Biochemist: The target is the regulatory protein RecX from Bacteroidota, possibly just one domain of it: MTSTDTEEIMRNKAEIYCAAAERCLSDVTSKLIQWGASPEAMERILSHLLEERYLDEKRYAQAFVRDKYRFNGWGRLKIAMALRQKGIPNEPIDAGLNEIDEREYRQTLKALLQRKRKTVKGKTAYEQNGKLIRLALGKGYEMNEILRVLKQPTDEDSLE

The starting binder is a nanobody of 124 residues: QVQLVESGGGLVQAGGSLRLSCAASGFTLSDYAVAWFRRAPGKEREFVAAINANGSTTFYTDSVKGRFTISRDHAKNTVSLQMNSLRPEDTAVYYCAAIGGNHILVFEDRYDYWGQGTRVTVSA

Predicted structure:
Amino acid sequence: MTSTDTEEIMRNKAEIYCAAAERCLSDVTSKLIQWGASPEAMERILSHLLEERYLDEKRYAQAFVRDKYRFNGWGRLKIAMALRQKGIPNEPIDAGLNEIDEREYRQTLKALLQRKRKTVKGKTAYEQNGKLIRLALGKGYEMNEILRVLKQPTDEDSLE
Amino acid sequence: QVQLVESGGGLVQAGGSLRLSCAASGFTLSDYAVAWFRRAPGKEREFVAAINANGSTTFYTDSVKGRFTISRDHAKNTVSLQMNSLRPEDTAVYYCAAIGGNHILVFEDRYDYWGQGTRVTVSA
């Protein structure tokens, strides 16, 4: 088996791998390393997959954003960090994040904080809000969005 | 500021060895994949070797396999390239580069942080 034949076999395997699910460049790179590709063969195979749209970083980022936001409740900052860790450039990441419906995003954050307020411990609304802020920051929500949602329950503070 | 600094370059006779080091300042390399690229006189920069963040995967261009070893030392916050059995064809400026995450990429334009380079000259 020549190196050209081996490269063609790996290219075909990579196409099948991409057809099975949405993949990013780093996913396919890891597989090609496991399959024994040289850097030169890997560059050609990855370029082919991009050219033929087996791989599309904007499409990948869009799907990832939708999944993590809707099903895992992640905020934009955590989603962006996870995509950067997969080696995705900022432009596809920003494009995917910009497709989030702002009203739906704020409602998701509001529902999270309302649910968690029922269980968070603290003697004052101030202490409870501090814990809620730290929790929402850990889910990757922006500070300005968190503060916007939290300013609604001011009536409890005024009675105390 | 995040910066990478290479060291360990120099002049060596063919058959000799050098150990290059890539040290990070302003961040922890353990969260980054690190690659070495090289540029020979009059040529384009090319991939040499890489190691992922947790060190479980290494990857080498064919011309250096068996002669070069990439390794990381989390305690020293460094990545090293041990270069044995050096040939005149290994003469180049060697650059280290880093990208966040545990995955290696071969495209140089995907690496966010770069060192200034260290010159390696292998005489016949």

Where does it sit?

Structural biologist: On a mostly helical surface. Nanobody CDR3 residues 103 to 107 lie against target Leu25, Ser26, Ile33, Met42, Glu43 and Leu46, while CDR3 Arg110 reaches target Glu57 and Pro89. CDR2 and the framework add contacts around target Ile33 and Pro39. Numbering is sequential along each chain and follows no antibody scheme. Every structure and binding effect we discuss is computed, not measured.

Biochemist: With the start as our reference, what does the nanobody mutation p.Ile104Phe do?

Structural biologist: Ile104, in CDR3, rests against target Ile33. With phenylalanine, predicted binding is much stronger, and this mutant becomes the reference. The ring keeps the same partner. Elsewhere, nanobody Asn102 gains backbone hydrogen bonds to target Gln85 and nanobody Val106 meets target Glu43, though nanobody Phe59 leaves target Ala37. The larger side chain may seat the whole loop better.

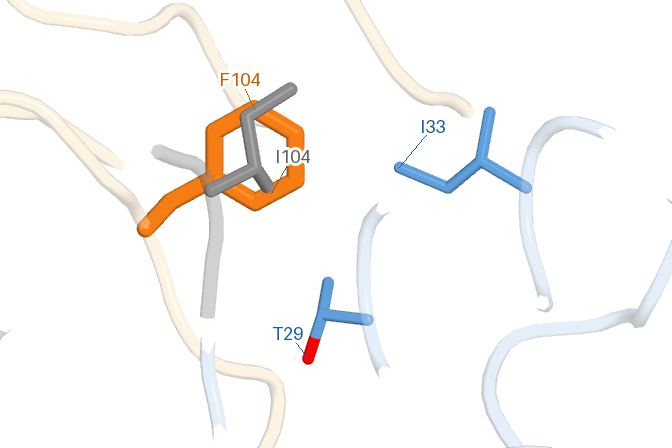
The p.Ile104Phe site beside target Thr29 and Ile33, with the old side chain gray, the new one orange and target residues blue. Here and below, any dashes link polar atoms that lie close in one sampled model; the discussion ignores those that don't recur across predictions.

Biochemist: And a larger ring there, p.Phe104Trp?

Structural biologist: Phe104 has only target Ile33 as a partner. The mutation is predicted to be beneficial and is carried forward. Tryptophan spans target Thr29, Ile33 and Met42, so its broader ring probably covers more of this largely nonpolar patch.

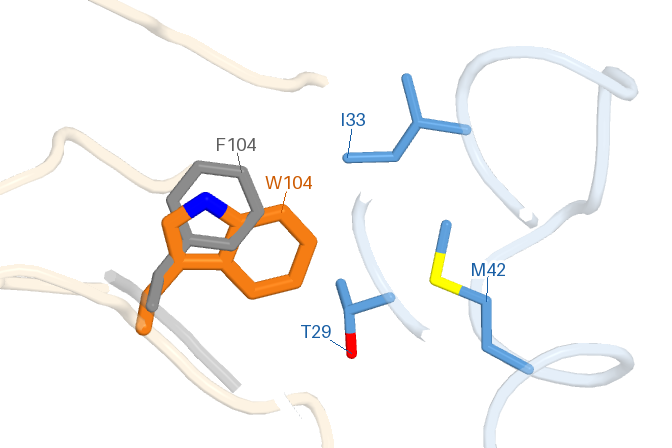
The p.Phe104Trp mutation with target Thr29, Ile33 and Met42.

Biochemist: What about something small and polar, p.Trp104Thr?

Structural biologist: That replaces the ring bridging those three target residues. Predicted binding is far weaker, so Trp104 stays. The mutant cannot be placed on RecX with confidence, but threonine is presumably too short and too polar to cover the patch.

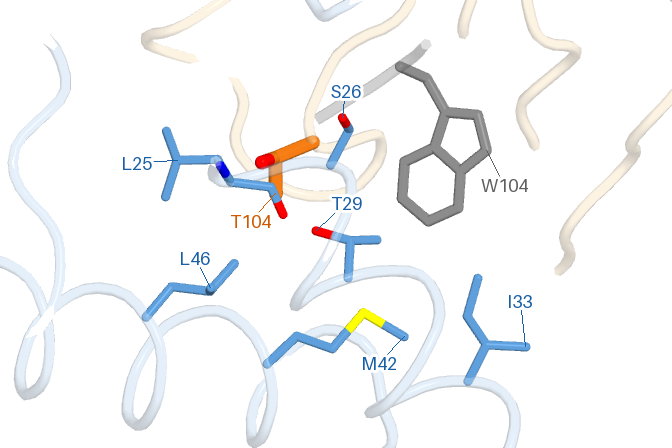
The p.Trp104Thr mutant laid onto the reference pose, with target Leu25, Ser26, Thr29, Ile33, Met42 and Leu46.

Biochemist: Further along CDR3, how does p.Arg110Ser fare?

Structural biologist: Arg110 forms a salt bridge with target Glu57, donates a hydrogen bond to the backbone of target Gly87 and leans on target Pro89. Serine is predicted to be strongly deleterious, and the reference is unchanged. No reliable pose emerges. A short, uncharged side chain probably cannot stand in for any of those interactions.

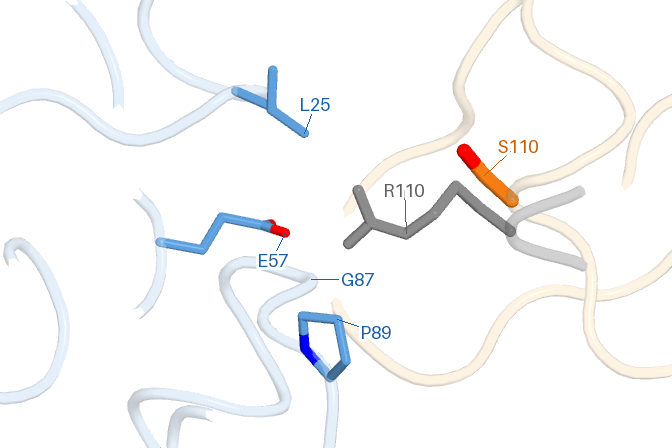
The p.Arg110Ser mutant overlaid on the reference pose, near target Glu57, Gly87 and Pro89.

Biochemist: What happens with p.Leu105Phe?

Structural biologist: Leu105, also in CDR3, contacts target Leu25. The mutant has much weaker predicted binding and is set aside. Phenylalanine keeps that contact and adds target Gly87, but nanobody Phe107 loses touch with target Leu50. The extra bulk may displace a neighbour from its hydrophobic seat, costing more than the new contact returns.

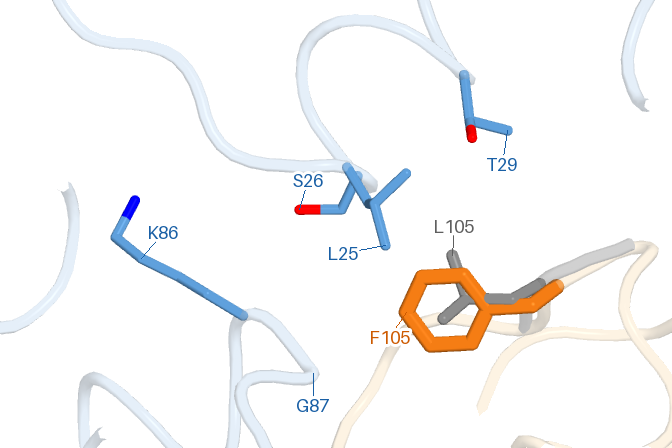
The p.Leu105Phe mutation among target Leu25, Ser26, Thr29, Lys86 and Gly87.

Biochemist: And the same ring in place of a glycine, p.Gly100Phe?

Structural biologist: Gly100, early in CDR3, only grazes target Arg84 and Gly87. Predicted binding is stronger, making this mutant the new reference. Phe100 lies against target Met81 and Arg84. Methionine and the long arginine side chain both pair well with aromatic rings, so the gain likely comes from covering surface that glycine leaves unused.

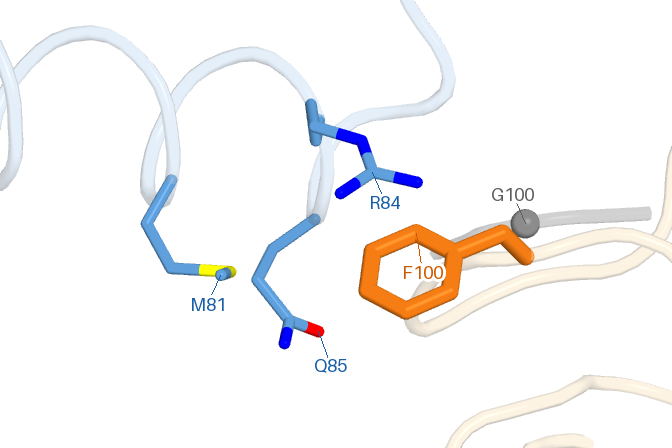
The p.Gly100Phe mutation beside target Met81, Arg84 and Gln85.

Biochemist: What if a side chain is removed, as in p.Val106Gly?

Structural biologist: Val106 sits in CDR3 against target Pro39, Met42 and Glu43. Its removal is predicted to be highly deleterious, so valine is retained. Glycine makes no consistent contact, and nanobody framework residue Thr61 also loses target Pro39. The mutation probably leaves a gap and makes the loop more flexible.

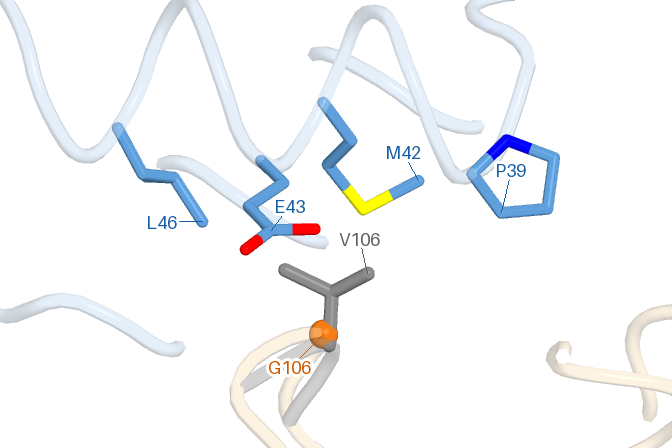
The p.Val106Gly site with target Pro39, Met42, Glu43 and Leu46.

Biochemist: Over in CDR2, what does p.Phe59Met do?

Structural biologist: Phe59 touches target Ile33, Pro39 and Met42. The swap is predicted to be about neutral, and the reference keeps phenylalanine. Methionine holds the latter two contacts but loses target Ile33. Nanobody Thr61 trades its contact with target Pro39 for a hydrogen bond to target Glu40, and nanobody Phe100 picks up target Gln85. A flexible hydrophobic side chain seems to serve about as well as the ring.

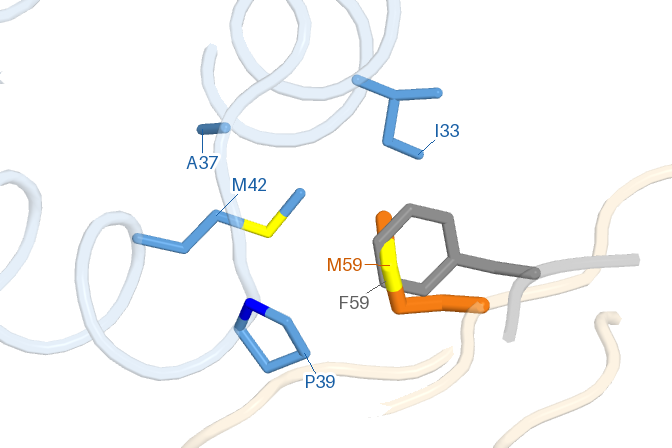
The p.Phe59Met mutation with target Ile33, Ala37, Pro39 and Met42.

Biochemist: Back in CDR3, what about p.Asn102Ser?

Structural biologist: Asn102 rests on target Gln85, and their backbones share a hydrogen bond. Predicted binding is essentially unchanged, so asparagine stays. Serine preserves that bond and adds hydrogen bonds to both the backbone and side chain of the same glutamine. The main-chain pairing may be what matters, since the extra bonds bring no clear gain.

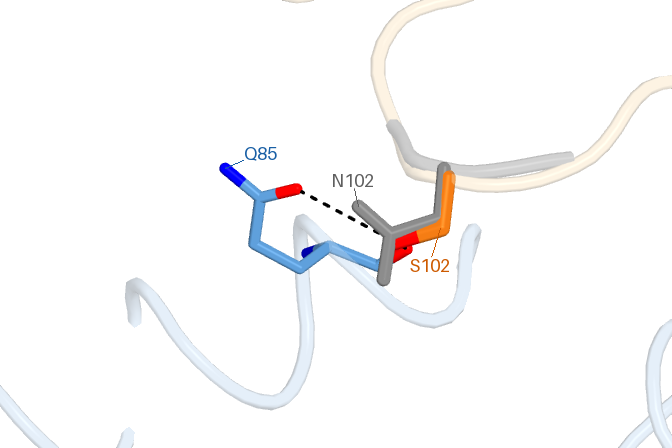
The p.Asn102Ser mutation next to target Gln85.

Biochemist: How does p.Phe100Trp compare with the reference?

Structural biologist: Phe100 covers target Met81 and Arg84. With tryptophan, predicted binding is weaker, and phenylalanine remains. The larger ring keeps both partners and adds target Gln85, so the contacts do not explain the loss. It may simply fit this surface less comfortably.

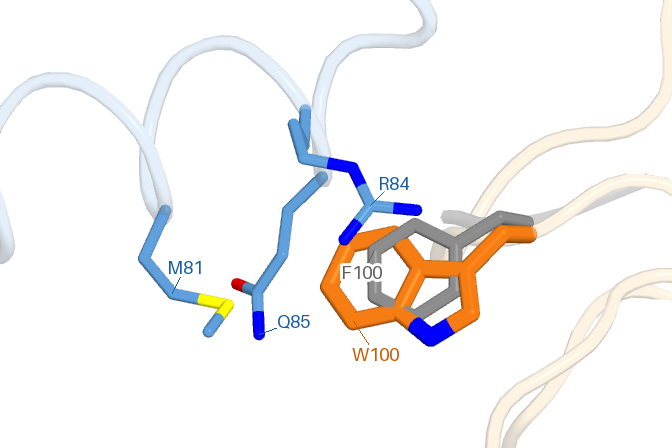
The p.Phe100Trp mutation with target Met81, Arg84 and Gln85.

Biochemist: What about a long, uncharged side chain at 110, p.Arg110Met?

Structural biologist: The arginine links target Glu57, Gly87 and Pro89. Methionine gives far weaker predicted binding and is not kept. There is no trustworthy pose to inspect, but length alone is apparently insufficient without a charge or hydrogen-bond donors.

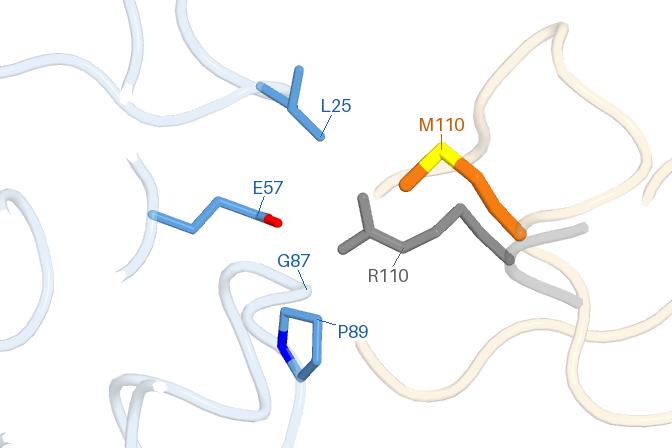
The p.Arg110Met mutant laid onto the reference pose, with target Glu57, Gly87 and Pro89.

Biochemist: And p.Phe107Val?

Structural biologist: Phe107, in CDR3, nestles among target Leu25, Glu43, Leu46 and Leu50. Valine is predicted to be strongly deleterious, so the ring stays. Val107 merely brushes target Leu46, and nanobody Trp104 loses target Met42. Although hydrophobic, valine seems too short to reach across the leucine cluster, and the neighbouring packing may suffer with it.

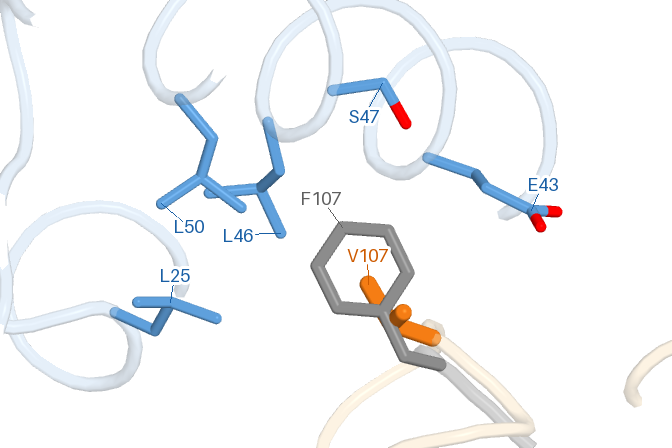
The p.Phe107Val mutation among target Leu25, Glu43, Leu46, Ser47 and Leu50.

Biochemist: What does p.Arg110Leu give?

Structural biologist: Besides its polar bonds to target Glu57 and Gly87, Arg110 has that packing contact with target Pro89. Predicted binding is much weaker with leucine, and the reference stands. The mutant's placement is uncertain. Leucine could in principle suit a proline, but that probably cannot repay the loss of the polar interactions.

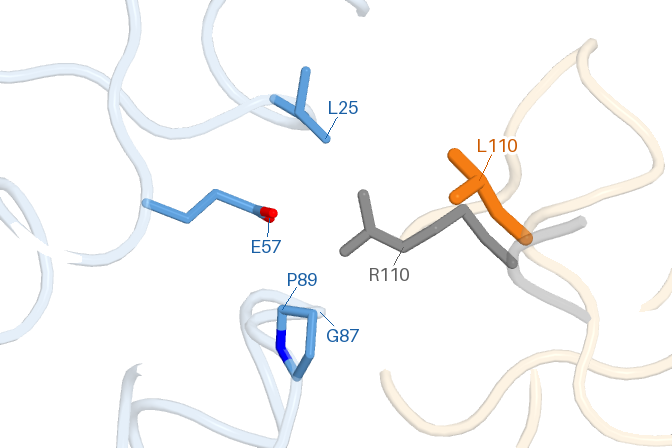
The p.Arg110Leu mutant superimposed on the reference pose, near target Leu25, Glu57, Gly87 and Pro89.

Biochemist: And keeping the positive charge, with p.Arg110Lys?

Structural biologist: Arginine pairs its charge with target Glu57 while also engaging target Gly87 and Pro89. Lysine, too, is predicted to be highly deleterious, so Arg110 is kept. The salt bridge survives, but the other two contacts vanish. Taken with serine, methionine and leucine, this suggests that the site needs arginine's flat guanidinium group, which can donate hydrogen bonds in several directions at once.

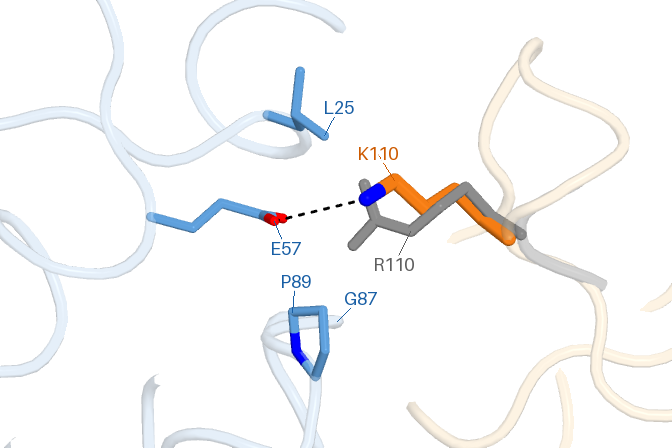
The p.Arg110Lys mutation with target Glu57, Gly87 and Pro89.

Biochemist: What about a polar residue at 107, p.Phe107Asn?

Structural biologist: The ring being replaced contacts target Glu43 and the cluster of target Leu25, Leu46 and Leu50. Predicted binding becomes far weaker, and Phe107 remains. No dependable arrangement of the complex is found. An amide is a poor partner for leucines, and, like valine, asparagine probably lacks the size to fill the space.

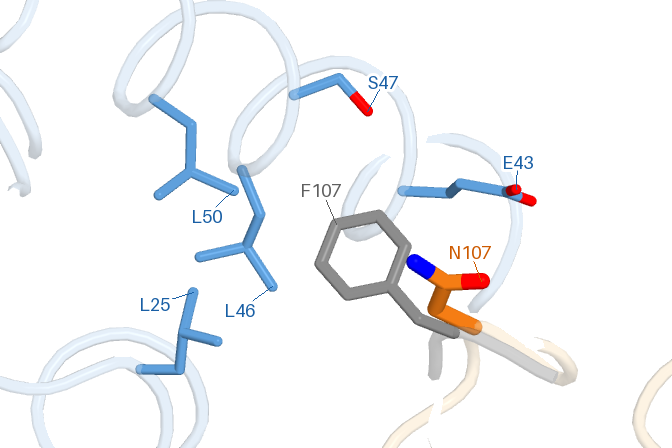
The p.Phe107Asn mutant overlaid on the reference pose, with target Leu25, Glu43, Leu46, Ser47 and Leu50.

Biochemist: How does p.Gly101Gln fare?

Structural biologist: Gly101, in CDR3, makes only glancing contact with target Arg84 and Gln85. Glutamine is predicted to be strongly deleterious and is not adopted. Without a convincing pose, the cause is unclear. There may be no room for the side chain, or the loop may need a backbone shape that glycine adopts more easily.

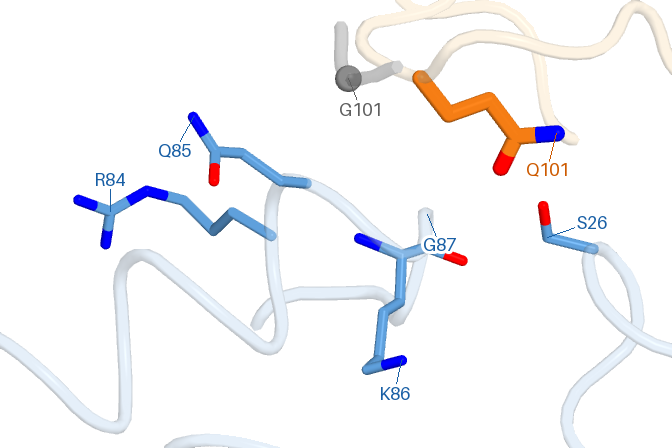
The p.Gly101Gln mutant laid onto the reference pose, with target Ser26, Arg84, Gln85, Lys86 and Gly87.

Biochemist: Which design ranks highest overall?

Structural biologist: The one carrying p.Gly100Phe/p.Ile104Trp relative to the start. Its predicted binding is much stronger than the starting nanobody's, and its interface is modelled with confidence: QVQLVESGGGLVQAGGSLRLSCAASGFTLSDYAVAWFRRAPGKEREFVAAINANGSTTFYTDSVKGRFTISRDHAKNTVSLQMNSLRPEDTAVYYCAAIFGNHWLVFEDRYDYWGQGTRVTVSA

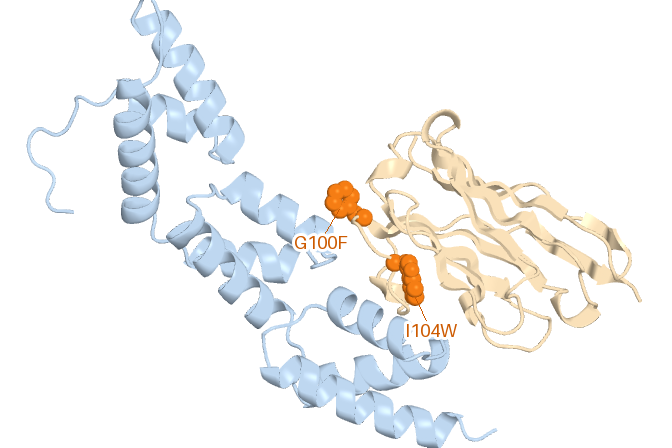
The whole complex, with RecX pale blue, the nanobody pale orange and the p.Gly100Phe/p.Ile104Trp side chains as orange spheres.

Biochemist: So what does this target want from a binder?

Structural biologist: The predictions favor an interface carried by CDR3, with three aromatic side chains each sized to its own patch. Nanobody Trp104 covers target Thr29, Ile33 and Met42, nanobody Phe107 fills the target's leucine cluster, and nanobody Phe100 lies on target Met81 and Arg84. Between them, the nanobody does best with aliphatic Leu105 and Val106 and with glycine at 101. Position 110 calls for arginine, to engage target Glu57, Gly87 and Pro89 together.

There is some latitude at nanobody position 59, where methionine roughly matches phenylalanine, and at 102, where serine and asparagine both keep the backbone bond to target Gln85. The predictions argue against shrinking nanobody residues 104, 106 or 107, and against replacing Arg110 even with lysine. They also disfavor added bulk in the form of tryptophan at 100, glutamine at 101 or phenylalanine at 105, even where the larger side chain touches more of the target.